# A nanobody against a Pectobacteriaceae carrier domain-containing protein

The starting design is a nanobody that rests mainly through its CDR3 loop on a helical surface of the target, a carrier domain-containing protein from Pectobacteriaceae. Nothing here is measured in a lab: the structures and the effect of each substitution are computed predictions.

Target sequence: MADIINDLITIITSELESLGLDEHRINLVLSGRELYGFSGILDSVKLVELIAGLNDRIEKITGKNIDLFERMDNEFFGNFSNINALSHYLAESIQHAPL

Starting nanobody: EVQLVESGGGVVQPGGSLRLSCAASGFTVSDYAMYWYRQAAGIERELIASISEDGTTEYVDSVKGRFTISRDNSENTMYLQMNSLRAEDTGLYYCARAIIAGIYNPGAGPDGDDYWGQGTLVTVSS

In silico complex, binder last:
């Protein structure tokens, strides 16, 4: 479980780099800075781009049919508030996704 | 830092045997699916053998019964025992690790998304 979370954090930081975040901002996120929210580093457009990019990459990696947007509910933004929350959300999505 | 280092390649006559090693660092070999690929000159890499986290092995038909994949968790090393070698087994042999722990999907990284070693050369010559 911990290894999966670390692997997913690596994937998330790679995707953040592709969205244009520099090393300083990525280090803030790794240190606990919010991804999205009042103090978040991403606006809503970049958040959607991040989730879409992660969805595509994880489907390629796992071979599973994953739709991170389909599981939007009242706690949607809580799943993306910080990198640790997002990594756990991704891990659960992978574990419950159909092949 | 994830690293994979292959060794054990060499020149061998048809019918001979070799054992390849894949020494891993930066992760525990038993936590990931791991793979052996080979590449002949001018051909794309092909998967030949895999071992899942739980130890389940799979082989392509061309090597079944001749090649055996295994691992030694105390040495953090994966092996490929190659017996009854043929000229068509000549090539560069790579080990690879799955990108995500607990996920078995050989070929998930067609553009090299899997972690790869540098390769070890096997030449089977008459």
């Amino acid at each position: 479980m911990a290894d999966i979370i670390n692997d997913l954090i690596t994937i998330i930081t790679s995707e953040l780099e592709s969205l244009g975040l520099d090393e300083h901002r990525i280090n803030l996120v790794l240190s606990g800075r919010e991804l999205y929210g009042f103090s978040g580093i991403l606006d809503s457009v970049k958040l959607v781009e991040l989730i879409a990019g992660l969805n595509d990459r994880i489907e390629k990696i796992t071979g599973k049919n994953i739709d991170l947007f389909e599981r939007m509910d009242n706690e949607f933004f809580g799943n993306f508030s910080n990198i640790n929350a997002l990594s756990h959300y991704l891990a659960e999505s992978i574990q419950h996704a159909p092949l | 830092e994830v690293q994979l280092v292959e060794s054990g390649g060499g020149v061998v006559q048809p019918g001979g045997s070799l054992r390849l090693s894949c020494a891993a660092s930066g992760f525990t070999v038993s936590d990931y699916a791991m793979y052996w690929y080979r590449q002949a000159a001018g051909i794309e890499r092909e998967l030949i053998a895999s071992i899942s986290e739980d130890g389940t092995t799979e082989y392509v038909d061309s090597v079944k019964g001749r090649f055996t994949i295994s691992r030694d968790n105390s040495e953090n090393t994966m092996y490929l025992q190659m017996n009854s070698l043929r000229a068509e087994d000549t090539g560069l042999y790579y080990c690879a690790r799955a990108i995500i722990a607990g996920i078995y999907n050989p070929g998930a990284g067609p553009d090299g998304d899997d972690y790869w070693g540098q390769g070890t050369l096997v030449t089977v010559s008459s």

Numbering is sequential along each chain and follows no antibody scheme. Binder I99 and I100 lie against target I11 and I61, with I100 also reaching I4, while binder I103 and N105 meet target T62. Target D7 takes a salt bridge from binder R97 and hydrogen bonds from Y32 and the A101 backbone. Binder D111 pairs with target K60.

Each round makes one substitution in the incumbent, the best binder so far.

## CDR3 on the isoleucine patch

Problem 1. Is a colleague right that I103->A makes the nanobody bind more poorly?

Solution. Yes, predicted binding is far poorer. I103 rests against target T62, and with alanine the binder cannot be placed reliably. A methyl group is probably too short to maintain the contact.

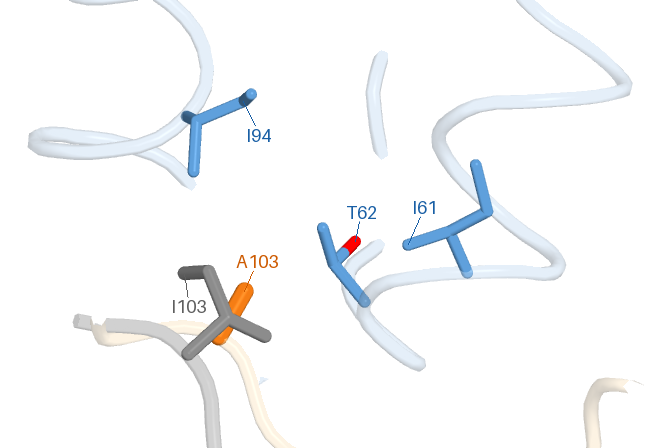
I103->A beside target I61, T62 and I94, with the old side chain gray, the new one orange and target residues blue. Only one of the repeated predictions is pictured each time, with dashes for its possible hydrogen bonds; a bond that most other predictions lack is treated as absent in the text.

Problem 2. Will the target be bound less tightly after N105->E?

Solution. Yes, much less tightly in the prediction. N105 touches target T62 and hydrogen-bonds to the I61 backbone, whereas the variant has no convincing fit. Glutamate's side chain cannot donate that bond, and backbone oxygens may repel it.

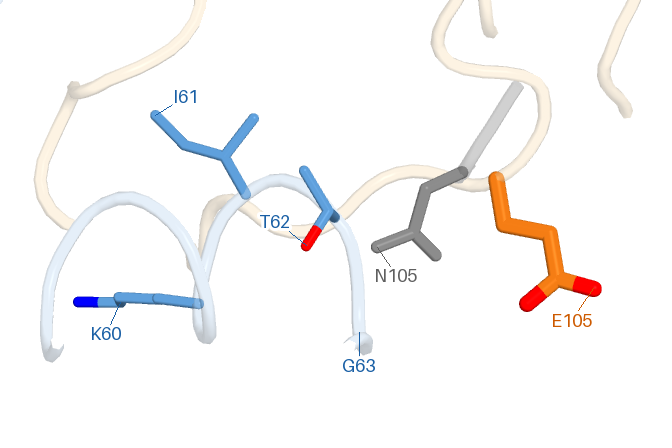
N105->E beside target K60, I61, T62 and G63.

Problem 3. Does the I99->A variant bind more tightly than the incumbent?

Solution. Yes, it is predicted to, and it becomes the incumbent. Isoleucine touches target I11 and I61, while alanine keeps only I61. Losing a contact does not explain a gain, but a smaller side chain may let the loop settle better.

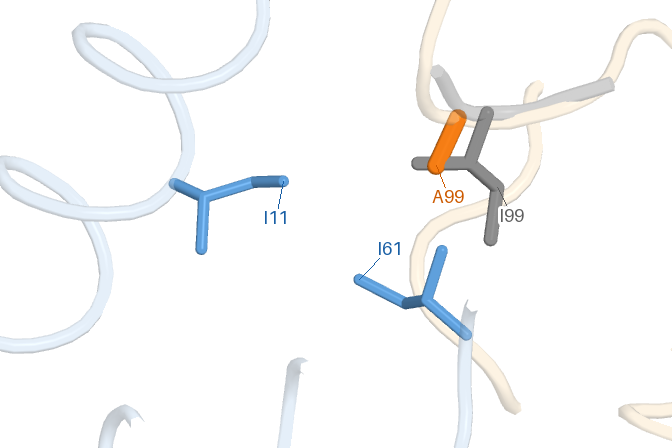
I99->A beside target I11 and I61.

Problem 4. How does N105->R look for binding?

Solution. Unremarkable: predicted binding is about the same, so the incumbent stays. In it, N105 hydrogen-bonds to the backbones of target K60 and I61 and leans on I61 and T62. Arginine keeps the K60 bond and reaches target G63, perhaps offsetting the lost contacts, including binder I103's with I61.

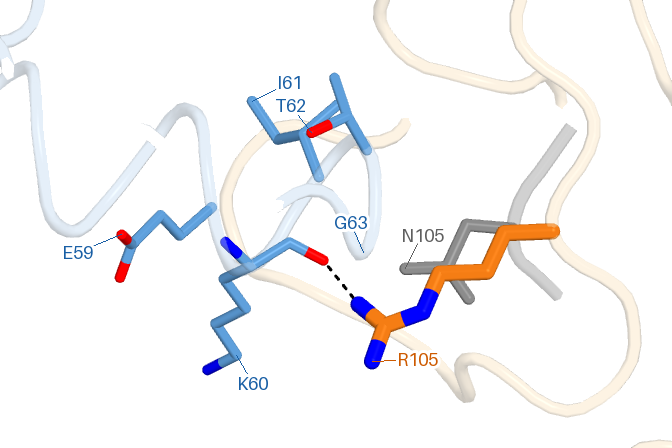
N105->R beside target residues E59 through G63.

Problem 5. A colleague expects I100->R to weaken binding. Do you agree?

Solution. Your colleague has the prediction's support: binding is far weaker. I100 nestles among target I4, I11 and I61, and arginine leaves no dependable arrangement. Burying a charge among hydrocarbon side chains is probably too costly.

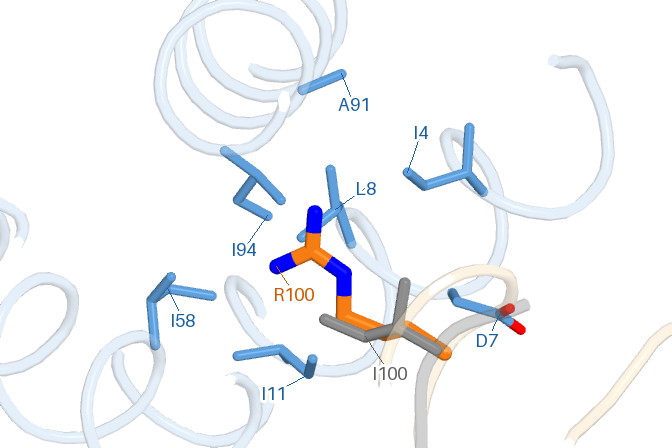
I100->R laid onto the earlier pose, near target I4, D7, L8 and I11.

## The CDR3 flanks and the edges of the patch

Problem 6. Will Y115->M loosen the hold on the target?

Solution. No, the modelled hold is about equal, and the incumbent stands. Y115 only grazes target T10, and methionine makes no lasting contact, so the ring seems to contribute little.

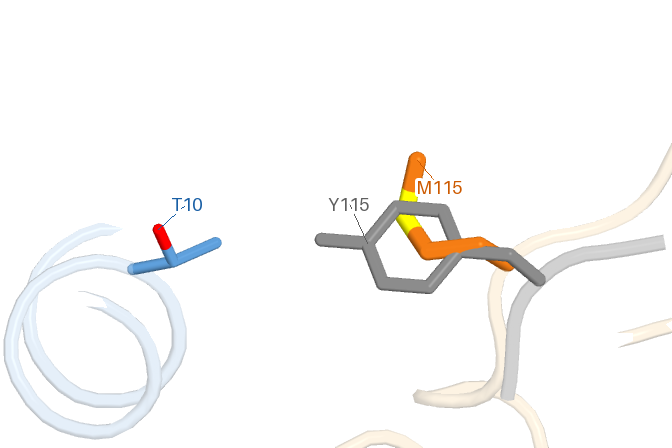
Y115->M beside target T10.

Problem 7. Does N105->V give tighter binding than the incumbent?

Solution. No, predicted binding is weaker. Valine still touches target T62, but its side chain cannot hydrogen-bond to the K60 and I61 backbones, and binder I103 loses I61. Nonpolar contact alone appears insufficient here.

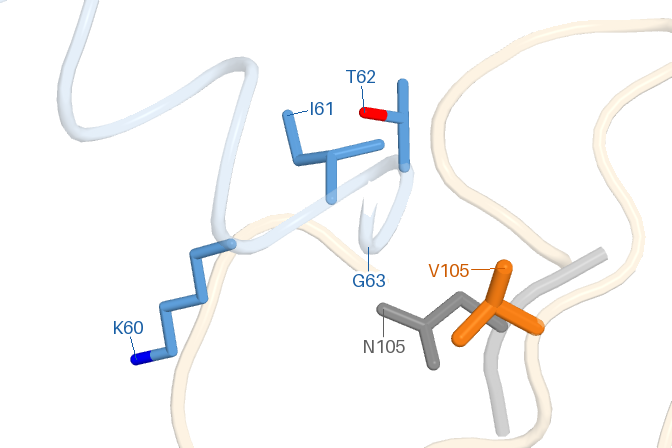
N105->V beside target K60, I61, T62 and G63.

Problem 8. What is the outlook for R97->N?

Solution. Poor: computed binding deteriorates sharply. R97 forms the salt bridge with target D7, and with asparagine no credible complex emerges. The replacement is short and neutral, so it probably lacks both the reach and the attraction.

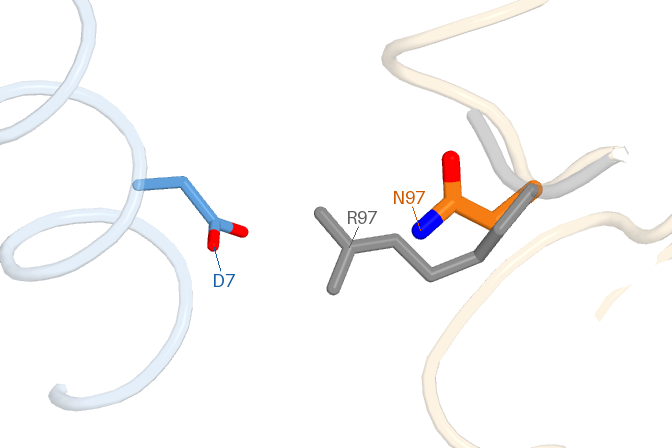
R97->N laid onto the earlier pose, beside target D7.

Problem 9. Is it true, as a colleague thinks, that N105->G binds more poorly than the incumbent?

Solution. Yes, according to the prediction. Glycine merely brushes target I61 and T62, the hydrogen bonds to the target backbone vanish, and binder I103 again loses I61. As with valine, the missing side-chain donor is a likely cause.

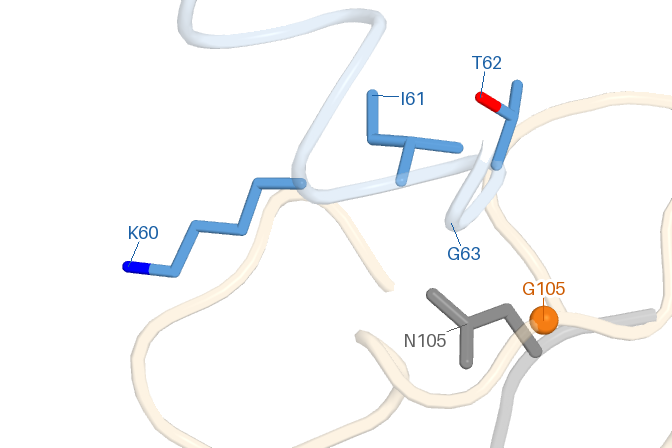
N105->G beside target K60, I61, T62 and G63.

Problem 10. Will the target be held less tightly after I103->W?

Solution. Yes, the predicted loss is large. The incumbent's I103 fits against target I61 and T62, while the tryptophan variant finds no reliable seat. Since alanine also fares badly, the site seems to need a medium-sized side chain.

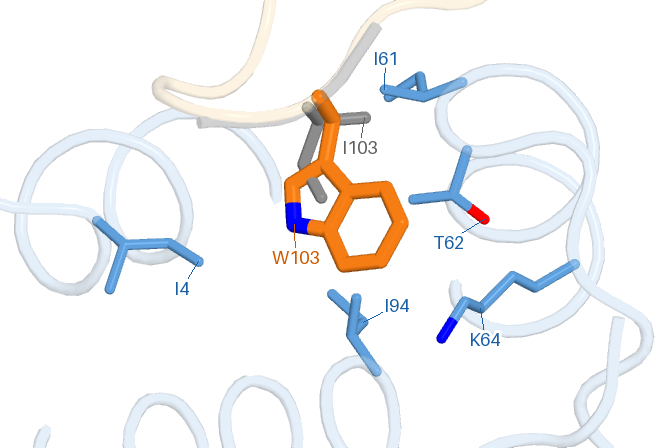
I103->W beside target I4, I61, T62, K64 and I94.

Problem 11. Does R97->Q bind the target more tightly than the incumbent?

Solution. No, modelled binding is far weaker. Glutamine cannot replace arginine's salt bridge to target D7, and the binder's placement becomes uncertain. It is longer than asparagine yet also fails, which suggests that the positive charge matters.

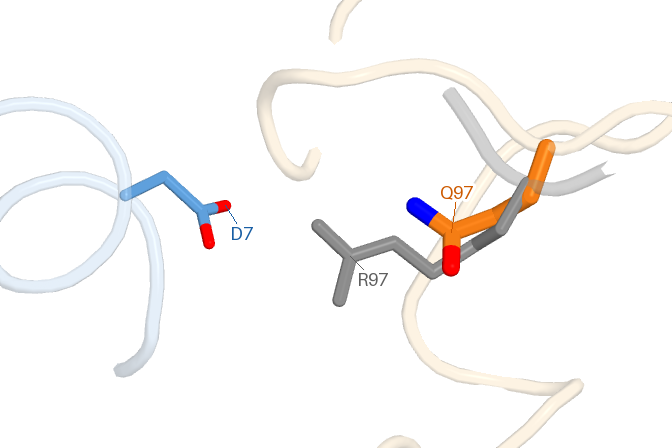
R97->Q beside target D7.

Problem 12. How does A99->Y look?

Solution. Very poor, with a steep drop in predicted binding. A99 sits against target I61, and tyrosine yields no trustworthy fit. With alanine ahead of both isoleucine and tyrosine, space here appears limited.

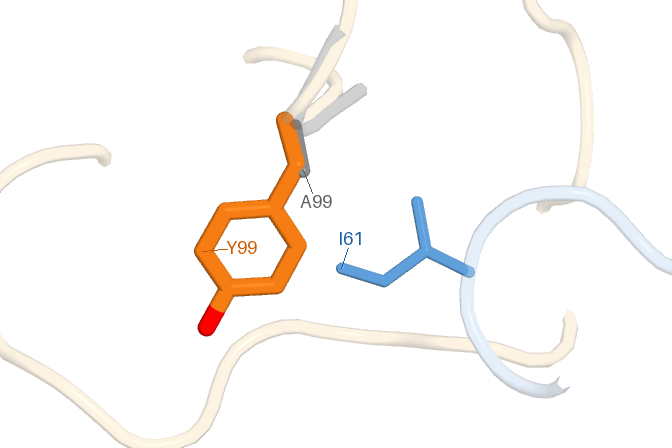
A99->Y beside target I61.

## The far end of CDR3, and CDR2

Problem 13. A colleague suspects that D113->P harms binding. Is that so?

Solution. Yes, severely in the prediction. D113 forms a salt bridge with target R57 and touches I61, while the proline variant has no well-defined placement. Beyond removing the charge, proline restricts the backbone and may distort the loop.

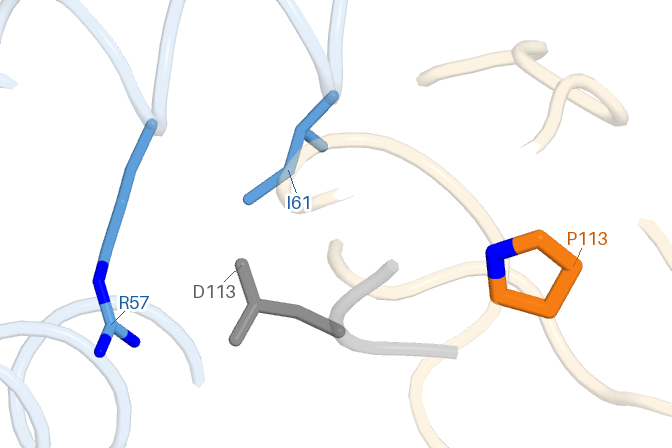
D113->P laid onto the earlier pose, beside target R57 and I61.

Problem 14. Will binding slacken after Y115->E?

Solution. Yes, it is predicted to weaken greatly, with no dependable complex. Losing tyrosine's faint touch on target T10 cannot explain this, since methionine is tolerated. The new negative charge may disturb the loop or repel the acidic target.

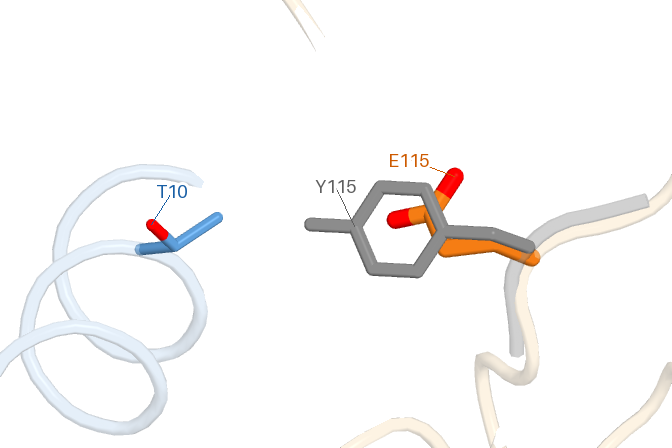
Y115->E beside target T10.

Problem 15. Does the E53->D variant bind more tightly than the incumbent?

Solution. Yes, computed binding is tighter, and D53 joins A99 in the new incumbent. Neither glutamate nor the shorter aspartate at this CDR2 position keeps in contact with the target, so the contacts leave the gain unexplained.

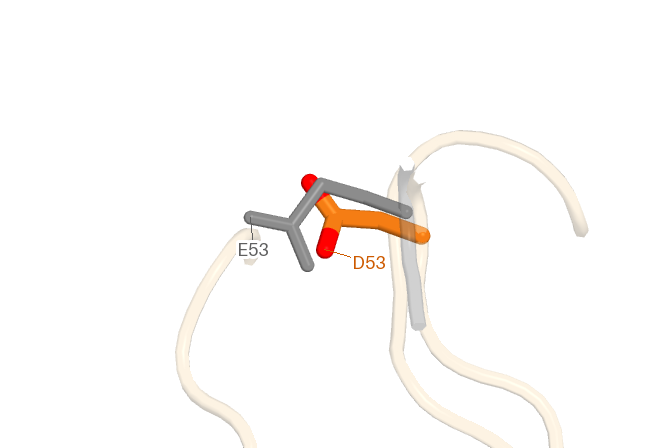
E53->D, with no target residue near enough to draw.

## CDR3 across the target's helices

Problem 16. What does I100->Y do for binding?

Solution. Predicted binding deteriorates badly. Isoleucine fits against target I4, I11 and I61, whereas tyrosine leaves the binder without a convincing position. Like arginine, it is probably too large and too polar at its tip for this patch.

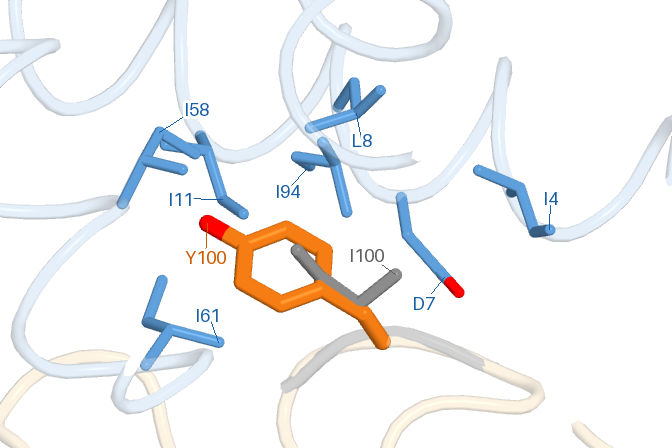
I100->Y laid onto the earlier pose, near target I4, L8, I11 and I61.

Problem 17. Is a colleague right to expect poorer binding from D113->M?

Solution. No, predicted binding is stronger, and this variant becomes the incumbent. Methionine only skims target R57, giving up aspartate's salt bridge and its contact with I61. Elsewhere, binder D111 gains a backbone hydrogen bond to R57, binder N105 loses its bond to target K60, and binder D114 comes near the like-charged target D7. These mixed changes do not clearly explain the gain, though the loop may sit more favorably overall.

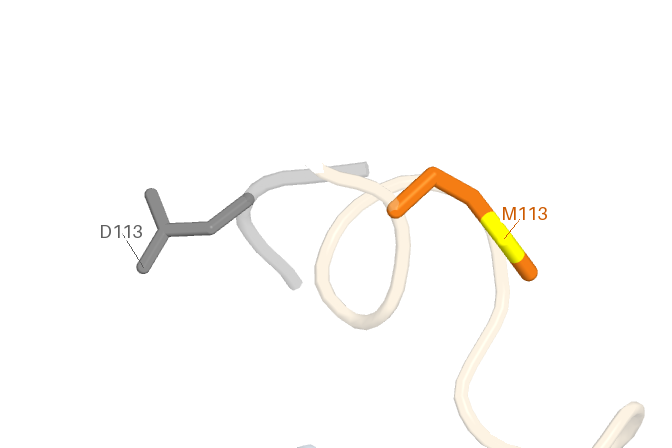
D113->M, with the old binder laid onto the new pose and no target residue near enough to draw.

## The interface as a whole

The best design overall carries I99->A, E53->D and D113->M. It is predicted to bind far better than the start, with moderate confidence in the modelled interface.

Final nanobody: EVQLVESGGGVVQPGGSLRLSCAASGFTVSDYAMYWYRQAAGIERELIASISDDGTTEYVDSVKGRFTISRDNSENTMYLQMNSLRAEDTGLYYCARAAIAGIYNPGAGPDGMDYWGQGTLVTVSS

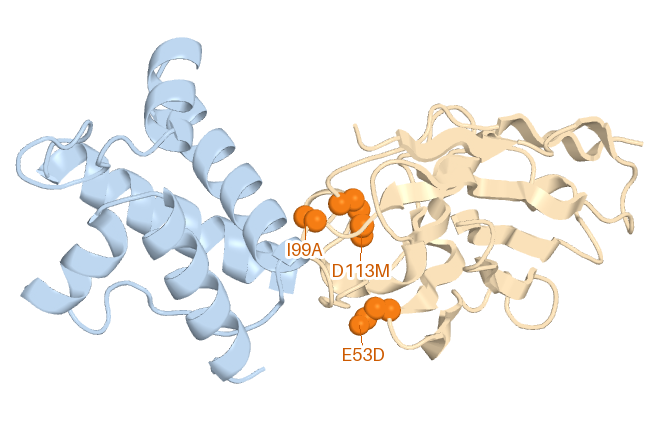
The final complex, with the target pale blue, the binder pale orange and the side chains that differ from the start as orange spheres.

The predictions favor a binder that covers the target's isoleucine patch with closely sized aliphatic side chains. Isoleucine suits binder position 100, against target I11 and I61, and position 103, against I61 and T62, while position 99 does best with a small alanine.

Around that patch, they favor a positive arginine at binder position 97 facing target D7, which also accepts hydrogen bonds from binder Y32 and the A101 backbone. Position 105 prefers a donor to the target backbone, such as asparagine or arginine. Position 113 needs no salt bridge and does better with methionine, and aspartate outranks glutamate at 53 for reasons the contacts do not reveal.

On the same evidence, avoid large aromatic rings at binder positions 99, 100 and 103, arginine at 100, alanine at 103, neutral amides at 97, side chains that cannot donate a hydrogen bond at 105, proline at 113 and glutamate at 115.